# Reading a Binding Site, One Substitution at a Time

The target is the N-terminal domain of a pyridoxamine 5'-phosphate oxidase family protein from Gammaproteobacteria. The sequence used here may be one domain of a longer protein.

Target sequence: MRNFYSENQLRIQKLNGSERIAKQLEDTRLMIEFNDDVAQIVNSSLFFFIATSSGDRNLECSYKGGNEGFVRVMSDNELAFANYDGNGMYKTLGNIDENPEVALLFIQFNGDKRRIRINGRARISTDKEITQHFPKAESVIIVEAEFIFPNCPRHIHTMRFEENSIYSPTEGYTPPEPYWKSKPDLAPYVKKR

The binder is a 63-residue helical miniprotein.

Starting design: GLDPEILRRQLKDPWTLAFAKRQAEKHLAAARAAGKNVSSDNLEDFKRTGTAEAWERFMRSLQ

The predicted pose of the binder on its target:
Amino acid sequence: MRNFYSENQLRIQKLNGSERIAKQLEDTRLMIEFNDDVAQIVNSSLFFFIATSSGDRNLECSYKGGNEGFVRVMSDNELAFANYDGNGMYKTLGNIDENPEVALLFIQFNGDKRRIRINGRARISTDKEITQHFPKAESVIIVEAEFIFPNCPRHIHTMRFEENSIYSPTEGYTPPEPYWKSKPDLAPYVKKR
Amino acid sequence: GLDPEILRRQLKDPWTLAFAKRQAEKHLAAARAAGKNVSSDNLEDFKRTGTAEAWERFMRSLQ
Repeated sequence: MRNFYSENQLRIQKLNGSERIAKQLEDTRLMIEFNDDVAQIVNSSLFFFIATSSGDRNLECSYKGGNEGFVRVMSDNELAFANYDGNGMYKTLGNIDENPEVALLFIQFNGDKRRIRINGRARISTDKEITQHFPKAESVIIVEAEFIFPNCPRHIHTMRFEENSIYSPTEGYTPPEPYWKSKPDLAPYVKKR
Repeated sequence: GLDPEILRRQLKDPWTLAFAKRQAEKHLAAARAAGKNVSSDNLEDFKRTGTAEAWERFMRSLQ
């Protein structure tokens, strides 16, 4: 297991006089396994953000959204989420296949505002014992958490959830085709399904 | 606490239920390590039934 802070992060803490509070946060807020509070946030989430990078350290940040249950805690230190049909670019999946290190951000904008970060390693699964729980998913991404930690919610704006996307798959429901697939400059190149 | 209706839906998921049972074991052990005299009765009830009501009753018994 790697250190929670890099050497350069520690150097910057010292330069800014924050090394004691940073150490206290590590000692009291850092987890390597899910507890019931964090698991509830993950299991109830309708979206999260994932950061990945290529072997050349080119970063990507992606929004992942779905209906309740599209992302779930799978074990004491793993979560799983559905990889749905996208626009064919596969930047996130391509990065994971080359470099399994990922960072996830879960955010709640209302009620008890929460911000949970997870650093870990991802893998792509097509195992039926896993994928059968995620209707319409092309594959399932499994993230083994190395670090699980909250951040201060102080700057989280208040927002209200309006409604789920009509494009989010559910068992027994086939979402409509997105409009962009029918655009004249794209339609000839869209993969037949 | 957690909205009871959300908890009821989540506990229907087998992974979530198994995780909640393991968390309940950890909570009881932690309460006893802190010196609390807590019976296993509510934990065993939750493990047997898997209901949100049994979970809430168990968590209250740890206070």

The binder's second helix supplies much of the contact. Its Trp15 rests on the target's Met74, Ala80, His133 and Phe134, while Phe19 lies against Phe34, Asn35, Ala39, Val73 and Asp76. Further along, Arg22 pairs with the target's Asp76, Lys26 with Glu33 and Asp76, and Gln23 and His27 both reach Asp36. Around this core, the binder's Arg9 forms a salt bridge with Glu68, Asp13 forms one with Arg72, Gln10 touches Asn43, Leu2 touches Gln40, and Trp55 on the last helix leans on Asp36.

All structures and binding outcomes here are computed, not measured. Each variant is compared with the incumbent, the best design so far, which at first is the starting design.

## 1. p.Arg9Val and p.Arg22Lys

This variant changes Arg9 on the first helix and Arg22 on the second. It is predicted to bind more weakly than the incumbent, so neither substitution is carried forward. Arg9 had a salt bridge with the target's Glu68, and Val9 makes no lasting contact. Lys22 keeps its positive charge but has only a faint contact with Asp76, where Arg22 had a salt bridge. The likely reason is the weakening of charge pairing with two acidic target residues, though the pair cannot be split into separate effects.

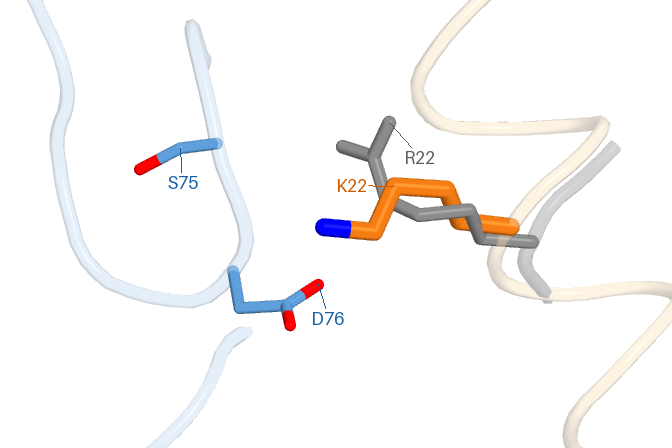
Close-up of p.Arg22Lys near the target's Ser75 and Asp76, with the old side chain gray, the new one orange and the target's residues blue. Throughout, dashed lines are the polar contacts of just the one model drawn; the discussion ignores those that don't recur across predictions.

## 2. p.Trp15Leu and p.Phe19Arg

Here both large aromatic residues of the second helix change. The modelled interaction gets much weaker, and the incumbent stays. Trp15 covered the target's Met74, Ala80, His133 and Phe134, and Phe19 covered Phe34, Asn35, Ala39, Val73 and Asp76. With Leu15 and Arg19, the model no longer settles on a reliable placement, so no new contacts can be read. A plausible cause is the loss of aromatic surface at two neighboring positions at once.

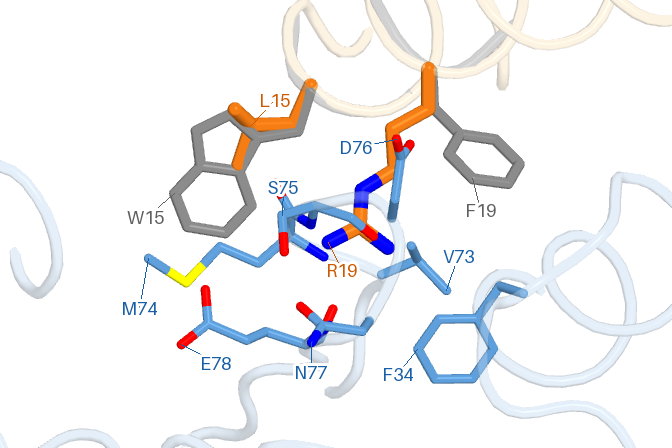
Close-up of p.Phe19Arg and p.Trp15Leu, laid onto the earlier design's pose, with the target's Phe34, Val73, Met74, Ser75, Asp76, Asn77 and Glu78.

## 3. p.Gln10Asn and p.Lys26Arg

Both substitutions are conservative on paper: one amide for another, and one positive charge for another. Even so, the variant scores far below the incumbent and is set aside. Gln10 rested against the target's Asn43, and Lys26 formed salt bridges with Glu33 and Asp76. The variant has no dependable predicted pose, so the fate of those contacts is unknown. Asn is shorter than Gln and may reach Asn43 less well, but the contacts do not settle which change matters.

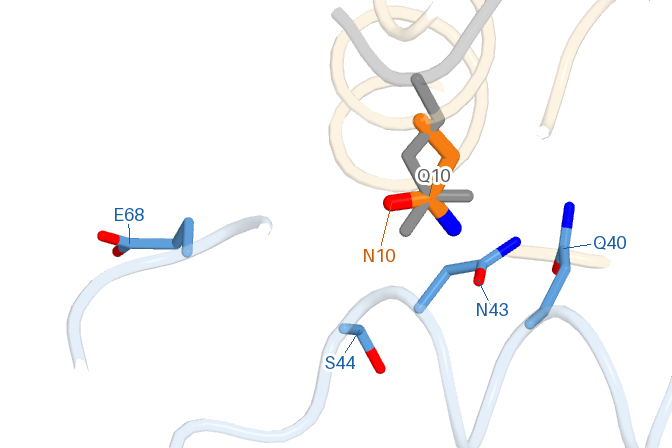
Close-up of p.Gln10Asn near the target's Gln40, Asn43, Ser44 and Glu68.

## 4. p.Arg22Tyr and p.Gln23Lys

This variant alters two adjacent residues on the second helix. By the model it is much less likely to bind, and the incumbent is unchanged. Arg22 held a salt bridge with the target's Asp76. Gln23 made hydrogen bonds to the backbone of Phe34 and Asp36 while resting on Asn35 and Asp36. Once both change, the predicted position of the binder becomes uncertain. Tyr22 has no charge to pair with Asp76, which may contribute, but the role of Lys23 cannot be separated from it.

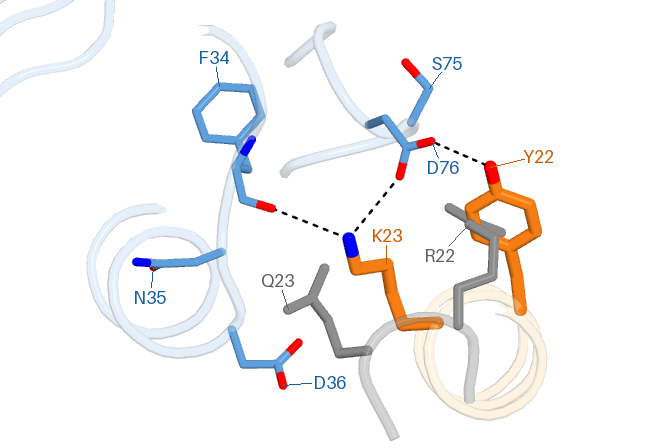
Close-up of p.Gln23Lys and p.Arg22Tyr near the target's Phe34, Asn35, Asp36, Ser75 and Asp76.

## 5. p.Leu2His and p.Lys26His

Two histidines go in, one in the opening loop and one on the second helix. The pair is predicted to be very harmful, and neither is kept. Leu2 sat against the target's Gln40, while Lys26 bridged to the acidic Glu33 and Asp76. The model offers no trustworthy arrangement for the new side chains. Histidine is mostly uncharged at neutral pH, so it is probably a poorer partner than lysine for two acids.

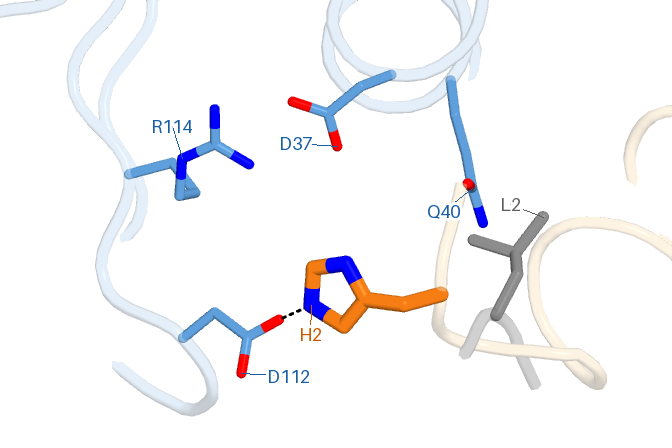
Close-up of p.Leu2His near the target's Asp37, Gln40, Asp112 and Arg114.

## 6. p.Arg9Trp and p.Phe19Tyr

Arg9 becomes a large aromatic residue, and Phe19 gains a hydroxyl group. This variant is predicted to bind far more weakly, so the incumbent holds. Arg9 had its salt bridge with the target's Glu68, and Phe19 had its broad contact with Phe34, Asn35, Ala39, Val73 and Asp76. Neither can be traced in the variant, whose pose is not predicted with confidence. Trp9 cannot form a salt bridge with Glu68, which may be part of the problem. Whether the added hydroxyl on residue 19 hurts remains open.

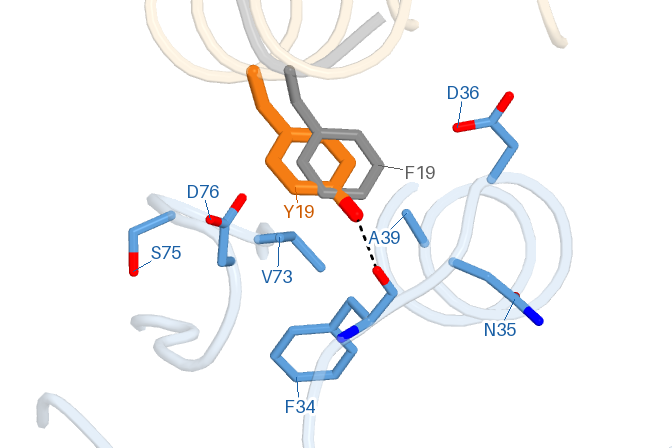
Close-up of p.Phe19Tyr near the target's Phe34, Asn35, Asp36, Ala39, Val73, Ser75 and Asp76.

## 7. p.Gln10Val and p.Arg22Lys

Lysine returns at position 22, this time alongside a valine at position 10. The variant scores far below the incumbent and is not adopted. Gln10 touched the target's Asn43, and Arg22 paired with Asp76; the model now gives no firm placement for either replacement. Val10 lacks the amide that could hydrogen-bond with a polar neighbor such as Asn43. That may explain some of the loss, but no variant tests Val10 alone.

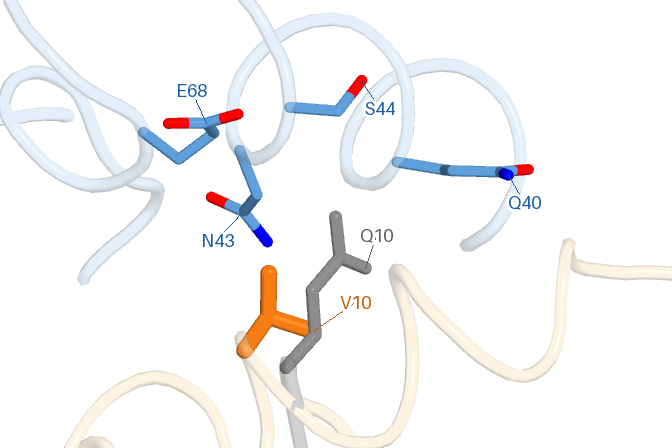
Close-up of p.Gln10Val near the target's Gln40, Asn43, Ser44 and Glu68.

## 8. p.Trp15Leu and p.Arg22Gln

Leucine is tried again at position 15, now with an uncharged glutamine at position 22. The modelled interaction gets much weaker, and both substitutions are dropped. Trp15 had covered the target's Met74, Ala80, His133 and Phe134, and Arg22 had its salt bridge with Asp76. The variant's position on the target is no longer clear. Leu15 is smaller and not aromatic, so it probably covers less of that patch, while Gln22 cannot replace the charge.

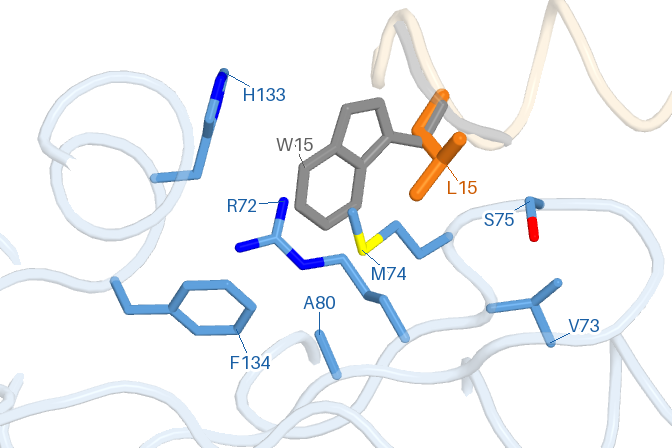
Close-up of p.Trp15Leu, laid onto the earlier design's pose, with the target's Arg72, Val73, Met74, Ser75, Ala80, His133 and Phe134.

## 9. p.Leu2Phe and p.Arg9Tyr

This variant places aromatic rings at two positions near the start of the binder. It is less likely to bind than the incumbent, by the model, and is not carried forward. Leu2 rested on the target's Gln40, and Arg9 formed the salt bridge with Glu68. No confident contacts can be assigned to Phe2 or Tyr9. As tyrosine is normally uncharged, the lost pairing with Glu68 is a reasonable suspect, with Phe2's share unknown.

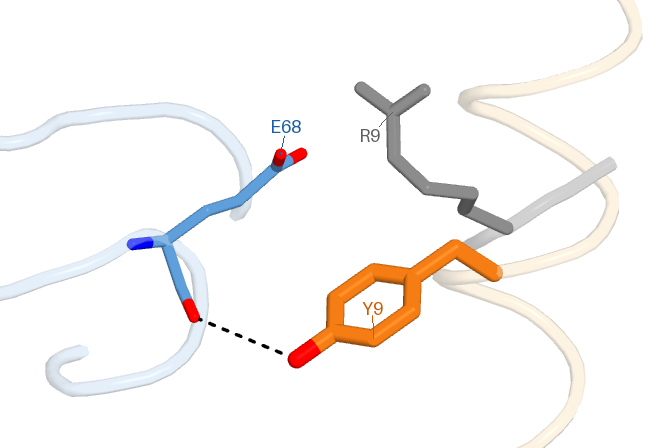
Close-up of p.Arg9Tyr near the target's Glu68.

## 10. p.Leu2Phe and p.Arg22Phe

Phe2 appears again, now paired with a phenylalanine at position 22. This combination is predicted to be very harmful, and the incumbent is still the starting design. Leu2 had its contact with the target's Gln40, and Arg22 its salt bridge with Asp76. The model cannot place the variant reliably. A nonpolar ring is a poor match for the charge of Asp76, which fits the result without proving the cause.

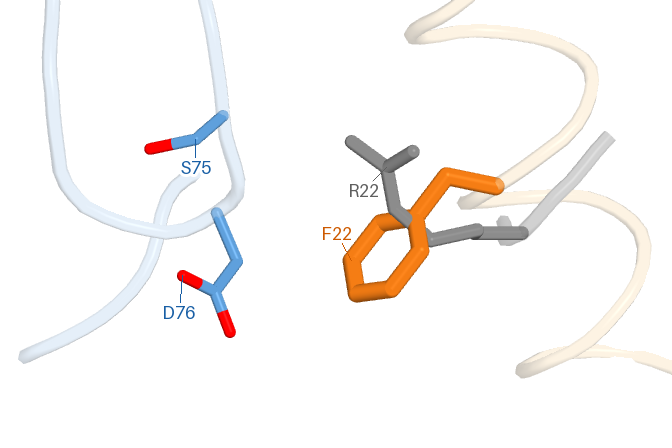
Close-up of p.Arg22Phe near the target's Ser75 and Asp76.

## 11. p.Ile6Leu and p.Ala20Met

One nonpolar residue on the first helix is reshaped, and one on the second is enlarged. The variant is predicted to bind much more tightly, and both substitutions are carried forward in a new incumbent. Ile6 made only slight contact with the target's Gln40 and Glu68, whereas Leu6 sits against Gln40 and Ser44. Ala20 had no steady partner; Met20 now reaches Asp36. Elsewhere, Leu2 also meets Asp36, the backbone of Asp3 hydrogen-bonds to Gln40, and Thr16 hydrogen-bonds to Asn43. The wider contact probably helps, but credit belongs to the pair.

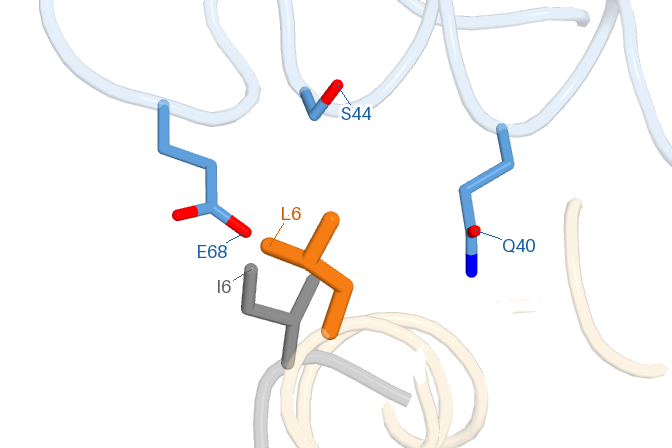
Close-up of p.Ile6Leu near the target's Gln40, Ser44 and Glu68.

## 12. p.Gln23Met and p.Lys47Leu

Two polar residues become nonpolar, one on the second helix and one on the third. The variant scores below the incumbent, which keeps Gln23 and Lys47. Met23 still touches the target's Asn35 and Asp36, as Gln23 did, and position 47 has no steady target contact before or after. Phe19 gains contact with Ser75, while Arg22 loses its packing against Asp76. These small shifts do not clearly explain the result.

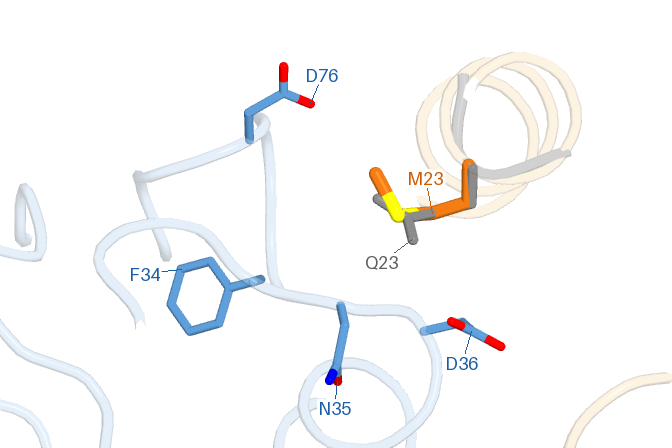
Close-up of p.Gln23Met near the target's Phe34, Asn35, Asp36 and Asp76.

## 13. p.Leu6Gln and p.Phe19Lys

This variant puts polar side chains at two nonpolar contact positions. It is predicted to bind far more weakly, and the incumbent remains. Leu6 had lain against the target's Gln40 and Ser44, and Phe19 against Phe34, Asn35, Ala39, Val73 and Asp76. With Gln6 and Lys19, the predicted pose loses its certainty. Lys19 lacks the nonpolar ring that met Phe34 and Val73, a likely handicap even with acidic Asp76 nearby.

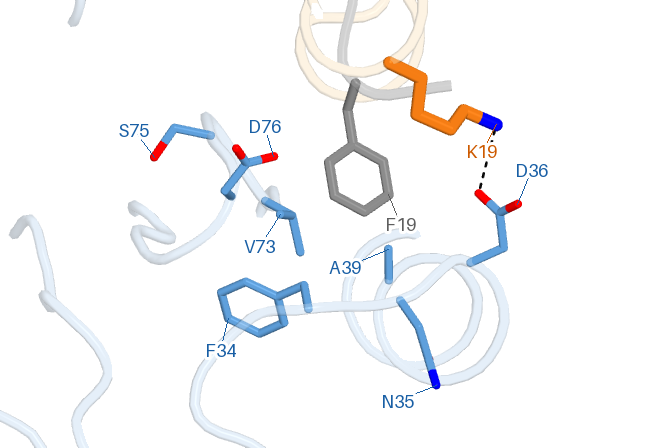
Close-up of p.Phe19Lys near the target's Phe34, Asn35, Asp36, Ala39, Val73, Ser75 and Asp76.

## 14. p.Gly1Met and p.Thr16Phe

The first residue and a residue on the second helix both grow larger. The variant is predicted to bind more tightly, and both substitutions join the incumbent. Met1 makes no steady target contact, and neither did Gly1. Thr16 had a hydrogen bond to the target's Asn43; Phe16 gives that up and instead covers Ala39 and Asn43. Gln10 also gains packing on Gln40 and hydrogen bonds to its side chain and backbone. The larger nonpolar surface of Phe16 may help, though Met1 was not tested separately.

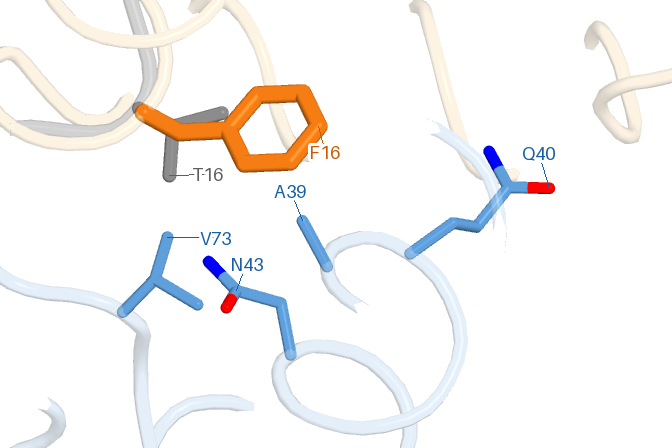
Close-up of p.Thr16Phe near the target's Ala39, Gln40, Asn43 and Val73.

## 15. p.Leu6Phe and p.Asp13Thr

The last variant enlarges residue 6 and removes the charge at position 13. It is much less likely to bind, by the model, and neither substitution is kept. Phe6 holds on to the target's Gln40 and Ser44 and adds Asn43. Thr13, however, makes no steady contact, where Asp13 had a salt bridge with Arg72. Gln10 swaps its contacts with Gln40 for a hydrogen bond to Asn43, and Phe19 and Met20 gain contact with Asp36. The lost charge pair is a plausible cause, but Phe6 may also play a part.

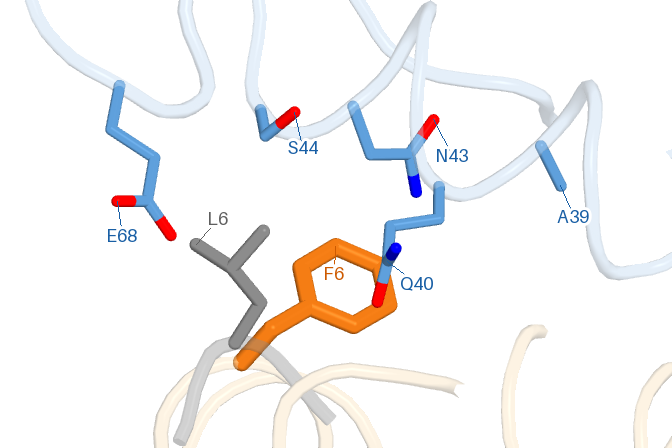
Close-up of p.Leu6Phe near the target's Ala39, Gln40, Asn43, Ser44 and Glu68.

## The best design

The best design is the incumbent from variant 14. It carries p.Gly1Met, p.Ile6Leu, p.Thr16Phe and p.Ala20Met, and is predicted to bind much more tightly than the starting design.

Final design: MLDPELLRRQLKDPWFLAFMKRQAEKHLAAARAAGKNVSSDNLEDFKRTGTAEAWERFMRSLQ

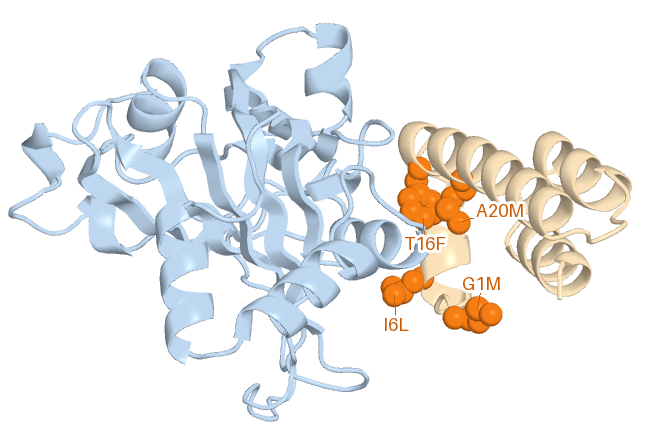
The whole final complex, with the target pale blue, the binder pale orange, and the side chains that differ from the start shown as orange spheres.

## What this target wants from a binder

The predictions favor a binder whose second helix presents large aromatic side chains to the target. Trp15 covers Met74, Ala80, His133 and Phe134; Phe19 covers the patch around Phe34, Ala39 and Val73; Phe16 adds contact with Ala39 and Asn43. Every variant that replaces Trp15 or Phe19 scores far lower, although always with a second substitution alongside.

Around that patch, charge seems to matter. The target's Glu33, Glu68 and Asp76 face the binder's Lys26, Arg9 and Arg22, while its Arg72 faces Asp13. Uncharged replacements at these four positions appear only in losing pairs. Keeping the charge is not clearly enough either, since p.Arg22Lys and p.Lys26Arg also sit in losing pairs.

Near Gln40, Asn43 and Ser44, the predictions favor leucine at position 6 and glutamine at position 10, with Leu2 close by. At Asp36, the binder does best with Gln23 and His27, both able to hydrogen-bond; p.Gln23Met scores lower, but p.Lys47Leu came with it.

The things to avoid are shrinking or charging the aromatic core, and trading away charged partners for neutral side chains. Because every variant changes two residues, these are lessons about combinations first, and about single positions only tentatively.